Tuning a minibinder against a VOC domain-containing protein

The target is a VOC domain-containing protein, or possibly one domain of it. Its site consists mostly of loops, with short helical stretches, and is rich in acidic side chains.

Target sequence: MVKPIPDGYAELTAYLSVADTDEAIAFYSRAFGAKELSRYTAPDGTVPHAQIQIGNTIVMLSDESPATGLPGPKVLGGTPVTLYLFVEDVDATFARATQAGAEEKRPVQVHFFGDRTGQVIDPFGHRWTIASRVEEVSPAEFRRRADAYLRGKS

Starting binder, 93 residues: PSLLVRKQRKMSEEYALAAERSSNWKLVRRLMQYAVDFLKRMLRRGNPEDRRQIRAIHREYGRRLIAAGRRAARASKAPSSELREAIRRVRSA

Predicted complex (target, then binder):
């Protein structure tokens, strides 16, 4: 019997619409060390499906199709989703992402919840938080820090 | 025609059809901008023969984008300066 959850896939997998999957594969390779797993180029020259490996997860990609209801973030005017990517060295990965063409949205800094993070918008309009865990913060300590943070914001 | 030229035609059609199906000026304005952005992506990749065909395709579908832009701008009562600038970008690309 075929496996309903195929080997190598997380049960939840992101599928990103981008203006140009060929360019996106090259960008994610430069920025995040992505490895191309598959790419289907249709007779019309578009790429309706591709898969890349970023770290321990597979991300799916397709050329956007605004006419059929599959726009990318730039056509939509934004995205409500942030992709959170843990890496060994946030400073190195953040620099590679901006050098590859991502726009810096927030510089790398340490946050009260124990992650050192920076945020970029990639050339296709998808938002990425790039992070390295630098402090384990217990649930109780997190609550104390979050409460203090929110009081300072009010 | 090469795969790159075919892709230009398909994506130009995608942007034009989406624009024609909308009366929302903000959406149509974004589609007009991203058709130009897509053109620039394809021009960086194309050889001289491809680039000539890619520009011709963009001009062909550009007329449809501009017509859709005028309709959406009227429906949304958009500022005439925004419409003029969007048209200029499509034509000058």
């Amino acid at each position: 019997m075929v496996k309903p959850i195929p080997d190598g896939y997380a049960e939840l997998t992101a599928y990103l619409s981008v203006a140009d999957t060929d360019e996106a594969i090259a960008f994610y390779s430069r920025a995040f060390g992505a490895k191309e797993l598959s790419r289907y180029t249709a007779p019309d020259g578009t790429v309706p499906h591709a898969q890349i490996q970023i770290g321990n997860t597979i991300v799916m990609l397709s050329d956007e199709s605004p006419a059929t209801g599959l726009p990318g973030p730039k056509v939509l005017g934004g995205t409500p989703v942030t992709l959170y990517l843990f890496v060994e060295d946030v400073d190195a990965t953040f620099a590679r992402a901006t050098q590859a063409g991502a726009e810096e949205k927030r510089p790398v800094q340490v946050h009260f919840f124990g992650d050192r993070t920076g945020q970029v918008i990639d050339p296709f309009g998808h938002r990425w938080t790039i992070a390295s865990r630098v402090e384990e913060v217990s649930p109780a300590e997190f609550r104390r820090r979050a409460d203090a943070y929110l009081r300072g914001k009010s | 025609p090469s795969l790159l030229v075919r892709k230009q035609r398909k994506m130009s059609e995608e942007y034009a059809l989406a624009a024609e199906r909308s009366s929302n000026w903000k959406l149509v304005r974004r589609l007009m901008q991203y058709a130009v952005d897509f053109l620039k992506r394809m021009l960086r990749r194309g050889n001289p023969e491809d680039r000539r065909q890619i520009r011709a395709i963009h001009r062909e579908y550009g007329r449809r984008l501009i017509a859709a832009g005028r309709r959406a701008a009227r429906a949304s009562k958009a500022p005439s300066s925004e419409l003029r600038e969007a048209i200029r970008r499509v034509r000058s690309a």

All structures and binding verdicts here come from computation, with no experiment behind them.

The binder's first helix lies along target residues P43 to T46 and D63 to A67. Its second reaches target K74 to G77 and the acidic patch of D20, D22 and E23. Every change is made in the binder, and each trial is compared with the parent, the best design so far.

Q: In trial 1, what do L3Y, M11K and E14L do?

A: Predicted affinity decreases sharply. In the parent, L3 rests on target G45, M11 lies against target E64, and E14 hydrogen bonds to target S65 and the A67 backbone. Leucine's side chain cannot make those bonds, a possible cause, but the variant has no reliable placement to inspect.

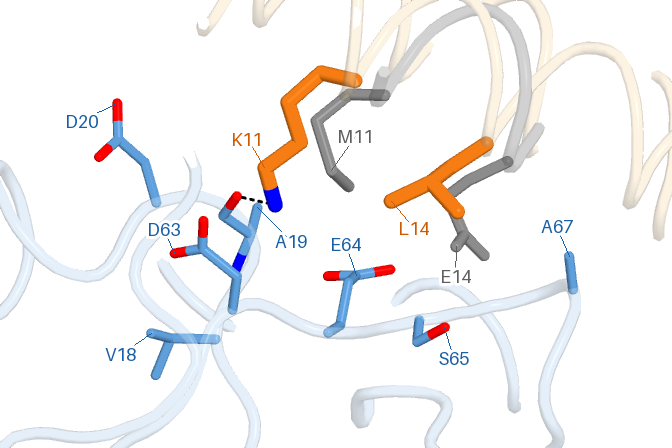
E14L and M11K near target E64, S65 and A67, with old side chains gray, new ones orange and target residues blue. The close-ups each come from a single predicted structure, whose polar contacts are dashed; the text follows the consensus of the predictions, so the two can differ.

Q: Trial 2 combines L3T, R6H, K7D and R30W. How does it fare?

A: It scores far below the parent, and its position on the target is uncertain. Binder R6 and R30 had hydrogen bonded to the target backbone, while K7 formed salt bridges with target D20, D22 and D63. Aspartate would probably be repelled by that cluster, although K7D is not tested alone.

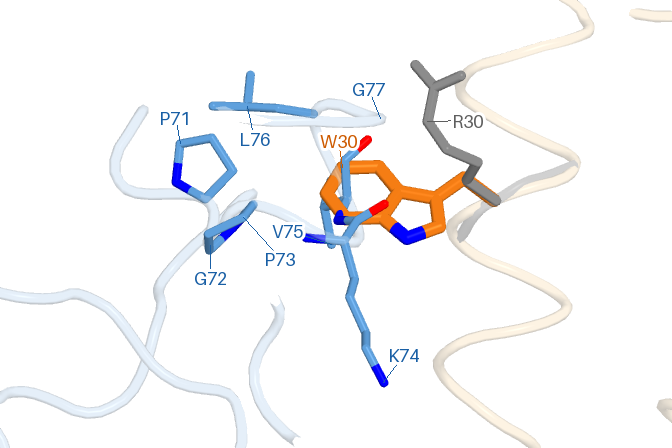
R30W, overlaid on the parent's pose, beside target V75, L76 and G77.

Q: What happens with K10L and Y15V in trial 3?

A: The variant comes out ahead in the prediction and becomes the parent. L10 keeps lysine's contact with target D44 but loses T46. V15 gives up tyrosine's hydrogen bond to target E64 and only grazes P66. Meanwhile, binder Y34 gains a bond to E64 and contact with target A19, and binder M11 settles against P66. This rearrangement may outweigh the losses.

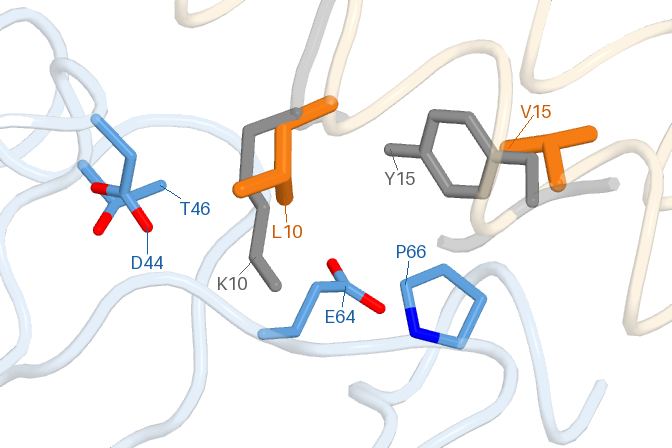
K10L and Y15V with target D44, T46, E64 and P66.

Q: How do L3K, L10I and L27S compare in trial 4?

A: Predicted affinity is essentially unchanged, so the parent stays. K3 gains a salt bridge with target D22, I10 still touches target D44, and S27 loses leucine's faint contact with target V75. Binder K7 and R30 also lose hydrogen bonds to the target backbone, so gains and losses may cancel.

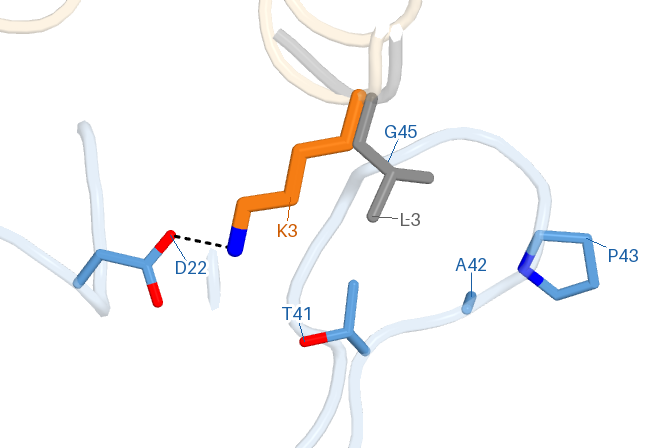
L3K near target D22 and G45.

Q: Trial 5 makes K7R, Y34K and R44N. What follows?

A: This is a much poorer predicted binder, with no dependable docking. K7R keeps the charge facing target D20 and D63 but alters its shape. Y34K removes a ring lying against target P66 and V75, and R44N removes the charge paired with target E23. Any of these could matter.

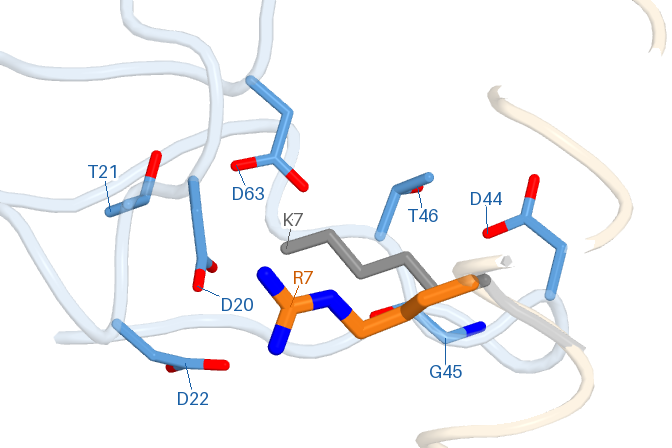
K7R, overlaid on the parent's pose, among target D20, D22, D44 and D63.

Q: Where do L10E, R21E and L31I leave the design in trial 6?

A: It falls far behind in the prediction, and no trustworthy complex emerges. L10 had touched target D44, R21 had brushed target A67, and L31 had rested on target V75. Adding negative charge toward an acidic surface, especially beside D44, is a plausible cause.

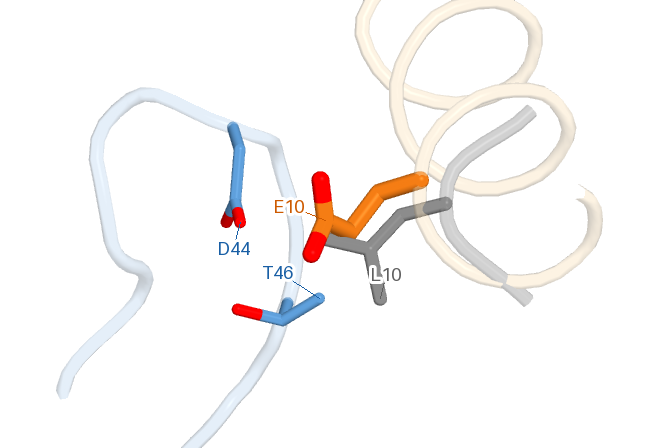
L10E beside target D44 and T46.

Q: What comes of V15Y, R30N and Y34Q in trial 7?

A: Predicted affinity increases, and all three changes carry forward. The restored Y15 hydrogen bonds to target E64 and lies against P66. N30 keeps arginine's bond to the target V75 backbone and nestles against that residue, though it lets go of L76 and G77. Q34 covers less surface than tyrosine but retains the E64 bond and V75 contact. Having both Y15 and Q34 bond to E64 may help, but no change can be credited alone.

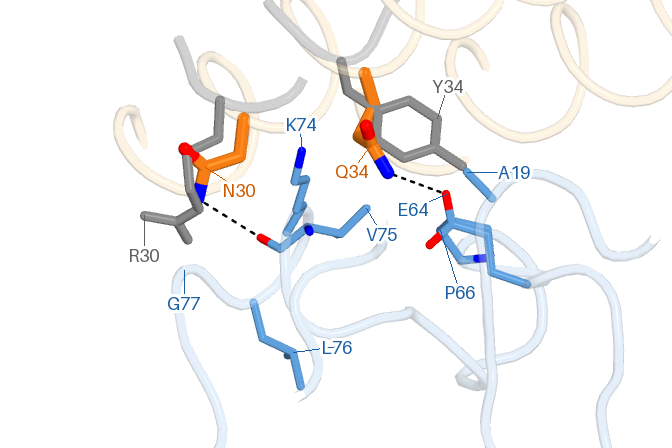
Y34Q and R30N near target E64, V75 and L76.

Q: Trial 8 pairs L3Y with A18Q. What is the result?

A: The pair scores well below the parent and cannot be placed with confidence. L3 had met target G45, and the small A18 sat against target P66. Both replacements are larger, so crowding is possible at either spot.

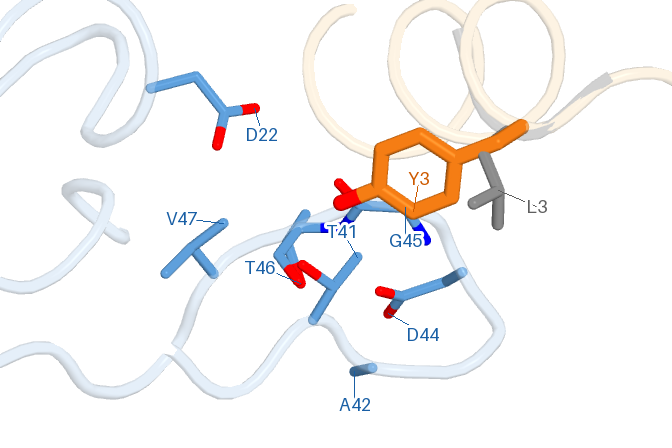
L3Y, overlaid on the parent's pose, near target D44, G45 and T46.

Q: What about L3Y, Y15E, A18R and M42W in trial 9?

A: Predicted affinity drops steeply, leaving the binding mode unresolved. Positions 3 and 18 grow again, as does M42, which had only skimmed target D20. Y15E also replaces a hydrogen bond donor to target E64 with a like charge, which would be expected to repel it.

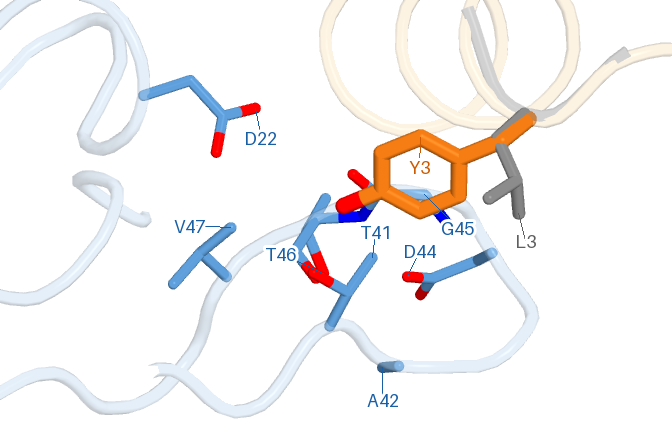
L3Y, overlaid on the parent's pose, with target D22, G45 and V47.

Q: How does trial 10 do with L3N, K7H, Y15W and R45S?

A: It is a far poorer predicted binder, without a convincing fit. Mostly neutral histidine and neutral serine are unlikely to replace the salt bridges from K7 and R45 to target D20 and D22. The changes beside target G45 and E64, at binder positions 3 and 15, may contribute too.

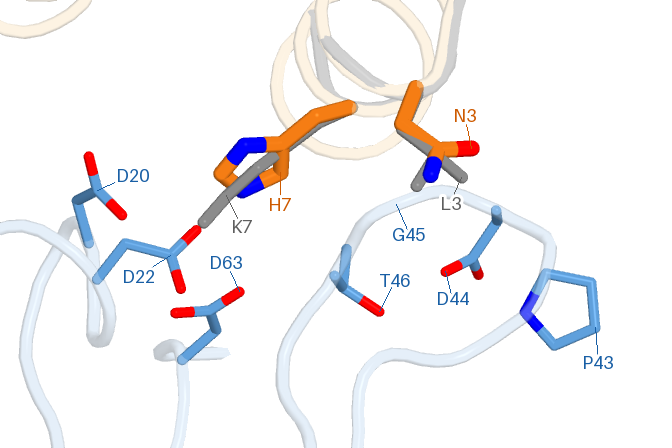
K7H and L3N, overlaid on the parent's pose, near target D20, D22, G45 and D63.

Q: In trial 11, what is the effect of M11Q and E14W?

A: The variant comes out far behind in the prediction. Q11 trades methionine's packing against target E64 for a bond to its backbone. W14 spreads over target E64, S65, P66 and P71, but loses glutamate's hydrogen bonds to S65 and A67. Binder Y15 also loses its hold on E64. The added bulk apparently does not make up for these polar contacts.

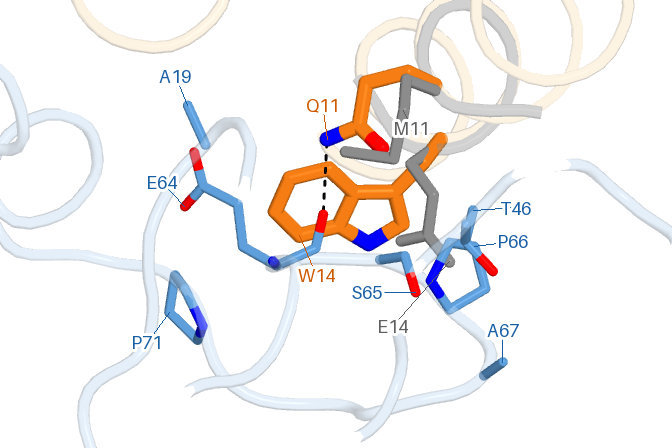
E14W and M11Q along target E64, S65, P66 and A67.

Q: Trial 12 introduces N30G and Q34L. How does it score?

A: It scores far below the parent. G30 loses asparagine's hold on target V75, and glycine may also loosen the helix. L34 touches target K74 and V75 but cannot hydrogen bond to E64. Nonpolar contact alone seems a poor substitute here, though the two changes cannot be separated.

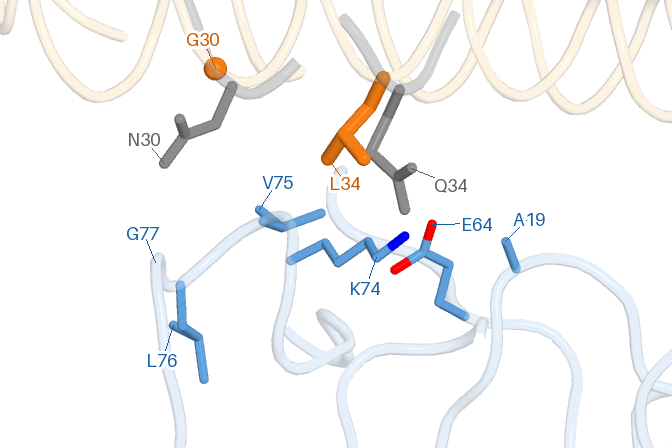
Q34L and N30G near target E64, K74 and V75.

Q: What do L3H, A18W and N30V bring in trial 13?

A: They bring a large decrease in predicted affinity, and the placement becomes unreliable. H3 puts a ring where leucine met target G45, W18 may crowd target P66, and valine lacks the amide of N30, which bonded to the target V75 backbone.

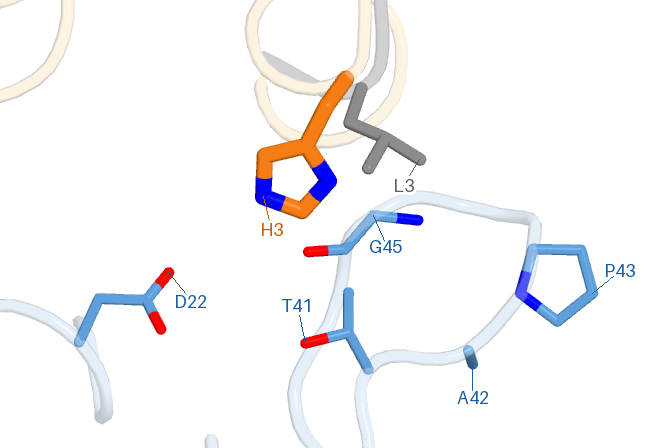
L3H, overlaid on the parent's pose, near target P43 and G45.

Q: Trial 14 applies L3P, L10K, V36I and R41I. What happens?

A: This is a better predicted binder, and it becomes the parent. P3 only brushes target G45, the restored K10 touches target D44 and T46 as leucine did, and position 36 stays off the interface. I41 lies against target D20 and E23. It gives up arginine's salt bridge to E23 and contacts with target P123 and F124, but also removes a positive charge near target K74. Binder D37 now pairs with K74, and binder F38 meets target A19. Relieving that repulsion may explain the gain, although R41I is not isolated.

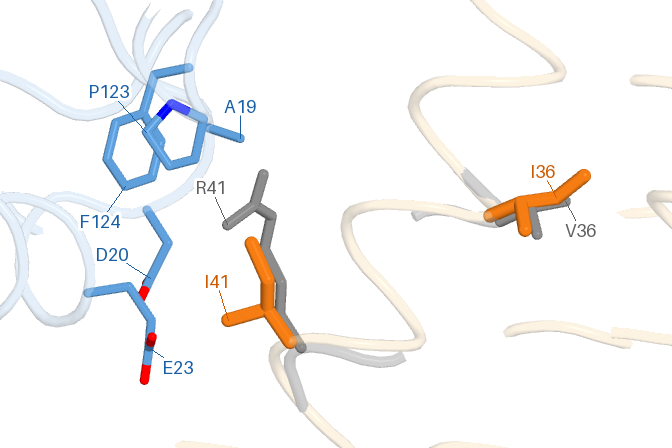
R41I and V36I, with target D20, E23, P123 and F124.

Q: What do L31Y and Q34D do in trial 15?

A: Predicted affinity decreases greatly. Y31 touches target P66 and V75, as leucine did. D34 still meets V75, but the hydrogen bond to target E64 gives way to a close approach of negative charges, the likelier culprit. Binder K7 also loses its salt bridge to target D22.

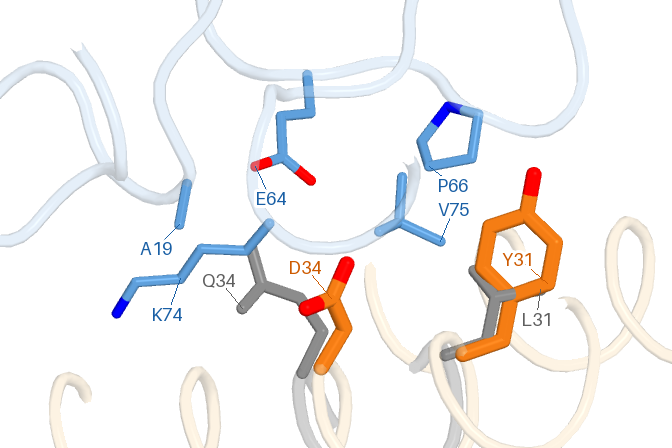
Q34D and L31Y near target E64, P66 and V75.

The best design overall comes from trial 14. It scores far above the start, with a confidently predicted interface, and carries L3P, R30N, Y34Q, V36I and R41I.

Final sequence: PSPLVRKQRKMSEEYALAAERSSNWKLVRNLMQQAIDFLKIMLRRGNPEDRRQIRAIHREYGRRLIAAGRRAARASKAPSSELREAIRRVRSA

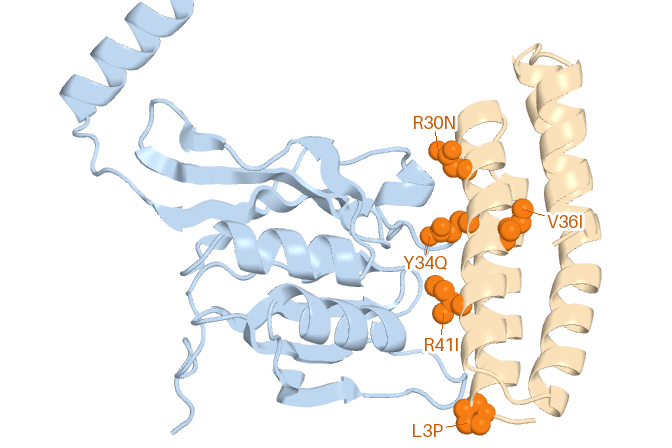
The final complex, with the target pale blue, the binder pale orange and side chains that differ from the start as orange spheres.

Because changes always come in groups, the lessons are inferences. The predictions favor positive charge facing the target's acidic patch: binder K7 for D20, D22 and D63, and binder R45 for D20 and D22. They favor hydrogen bonding side chains along the neighboring stretches: binder E14 for target S65 and A67, Y15 and Q34 for target E64, and N30 for the target V75 backbone. Binder M11, A18, L31 and F38 supply nonpolar packing against target T46, P66, V75 and A19. Near target K74, the favored arrangement is an acidic D37 with an uncharged residue at 41.

Binder positions 3 and 10 accept several side chains. The predictions argue against acidic residues at binder positions 7, 10, 15 and 34, and against trading the hydrogen bonds at 14, 30 and 34 for nonpolar contact. Larger residues at 18 and aromatic rings at 3 appear only in much poorer predicted binders, but often together, so either may be responsible.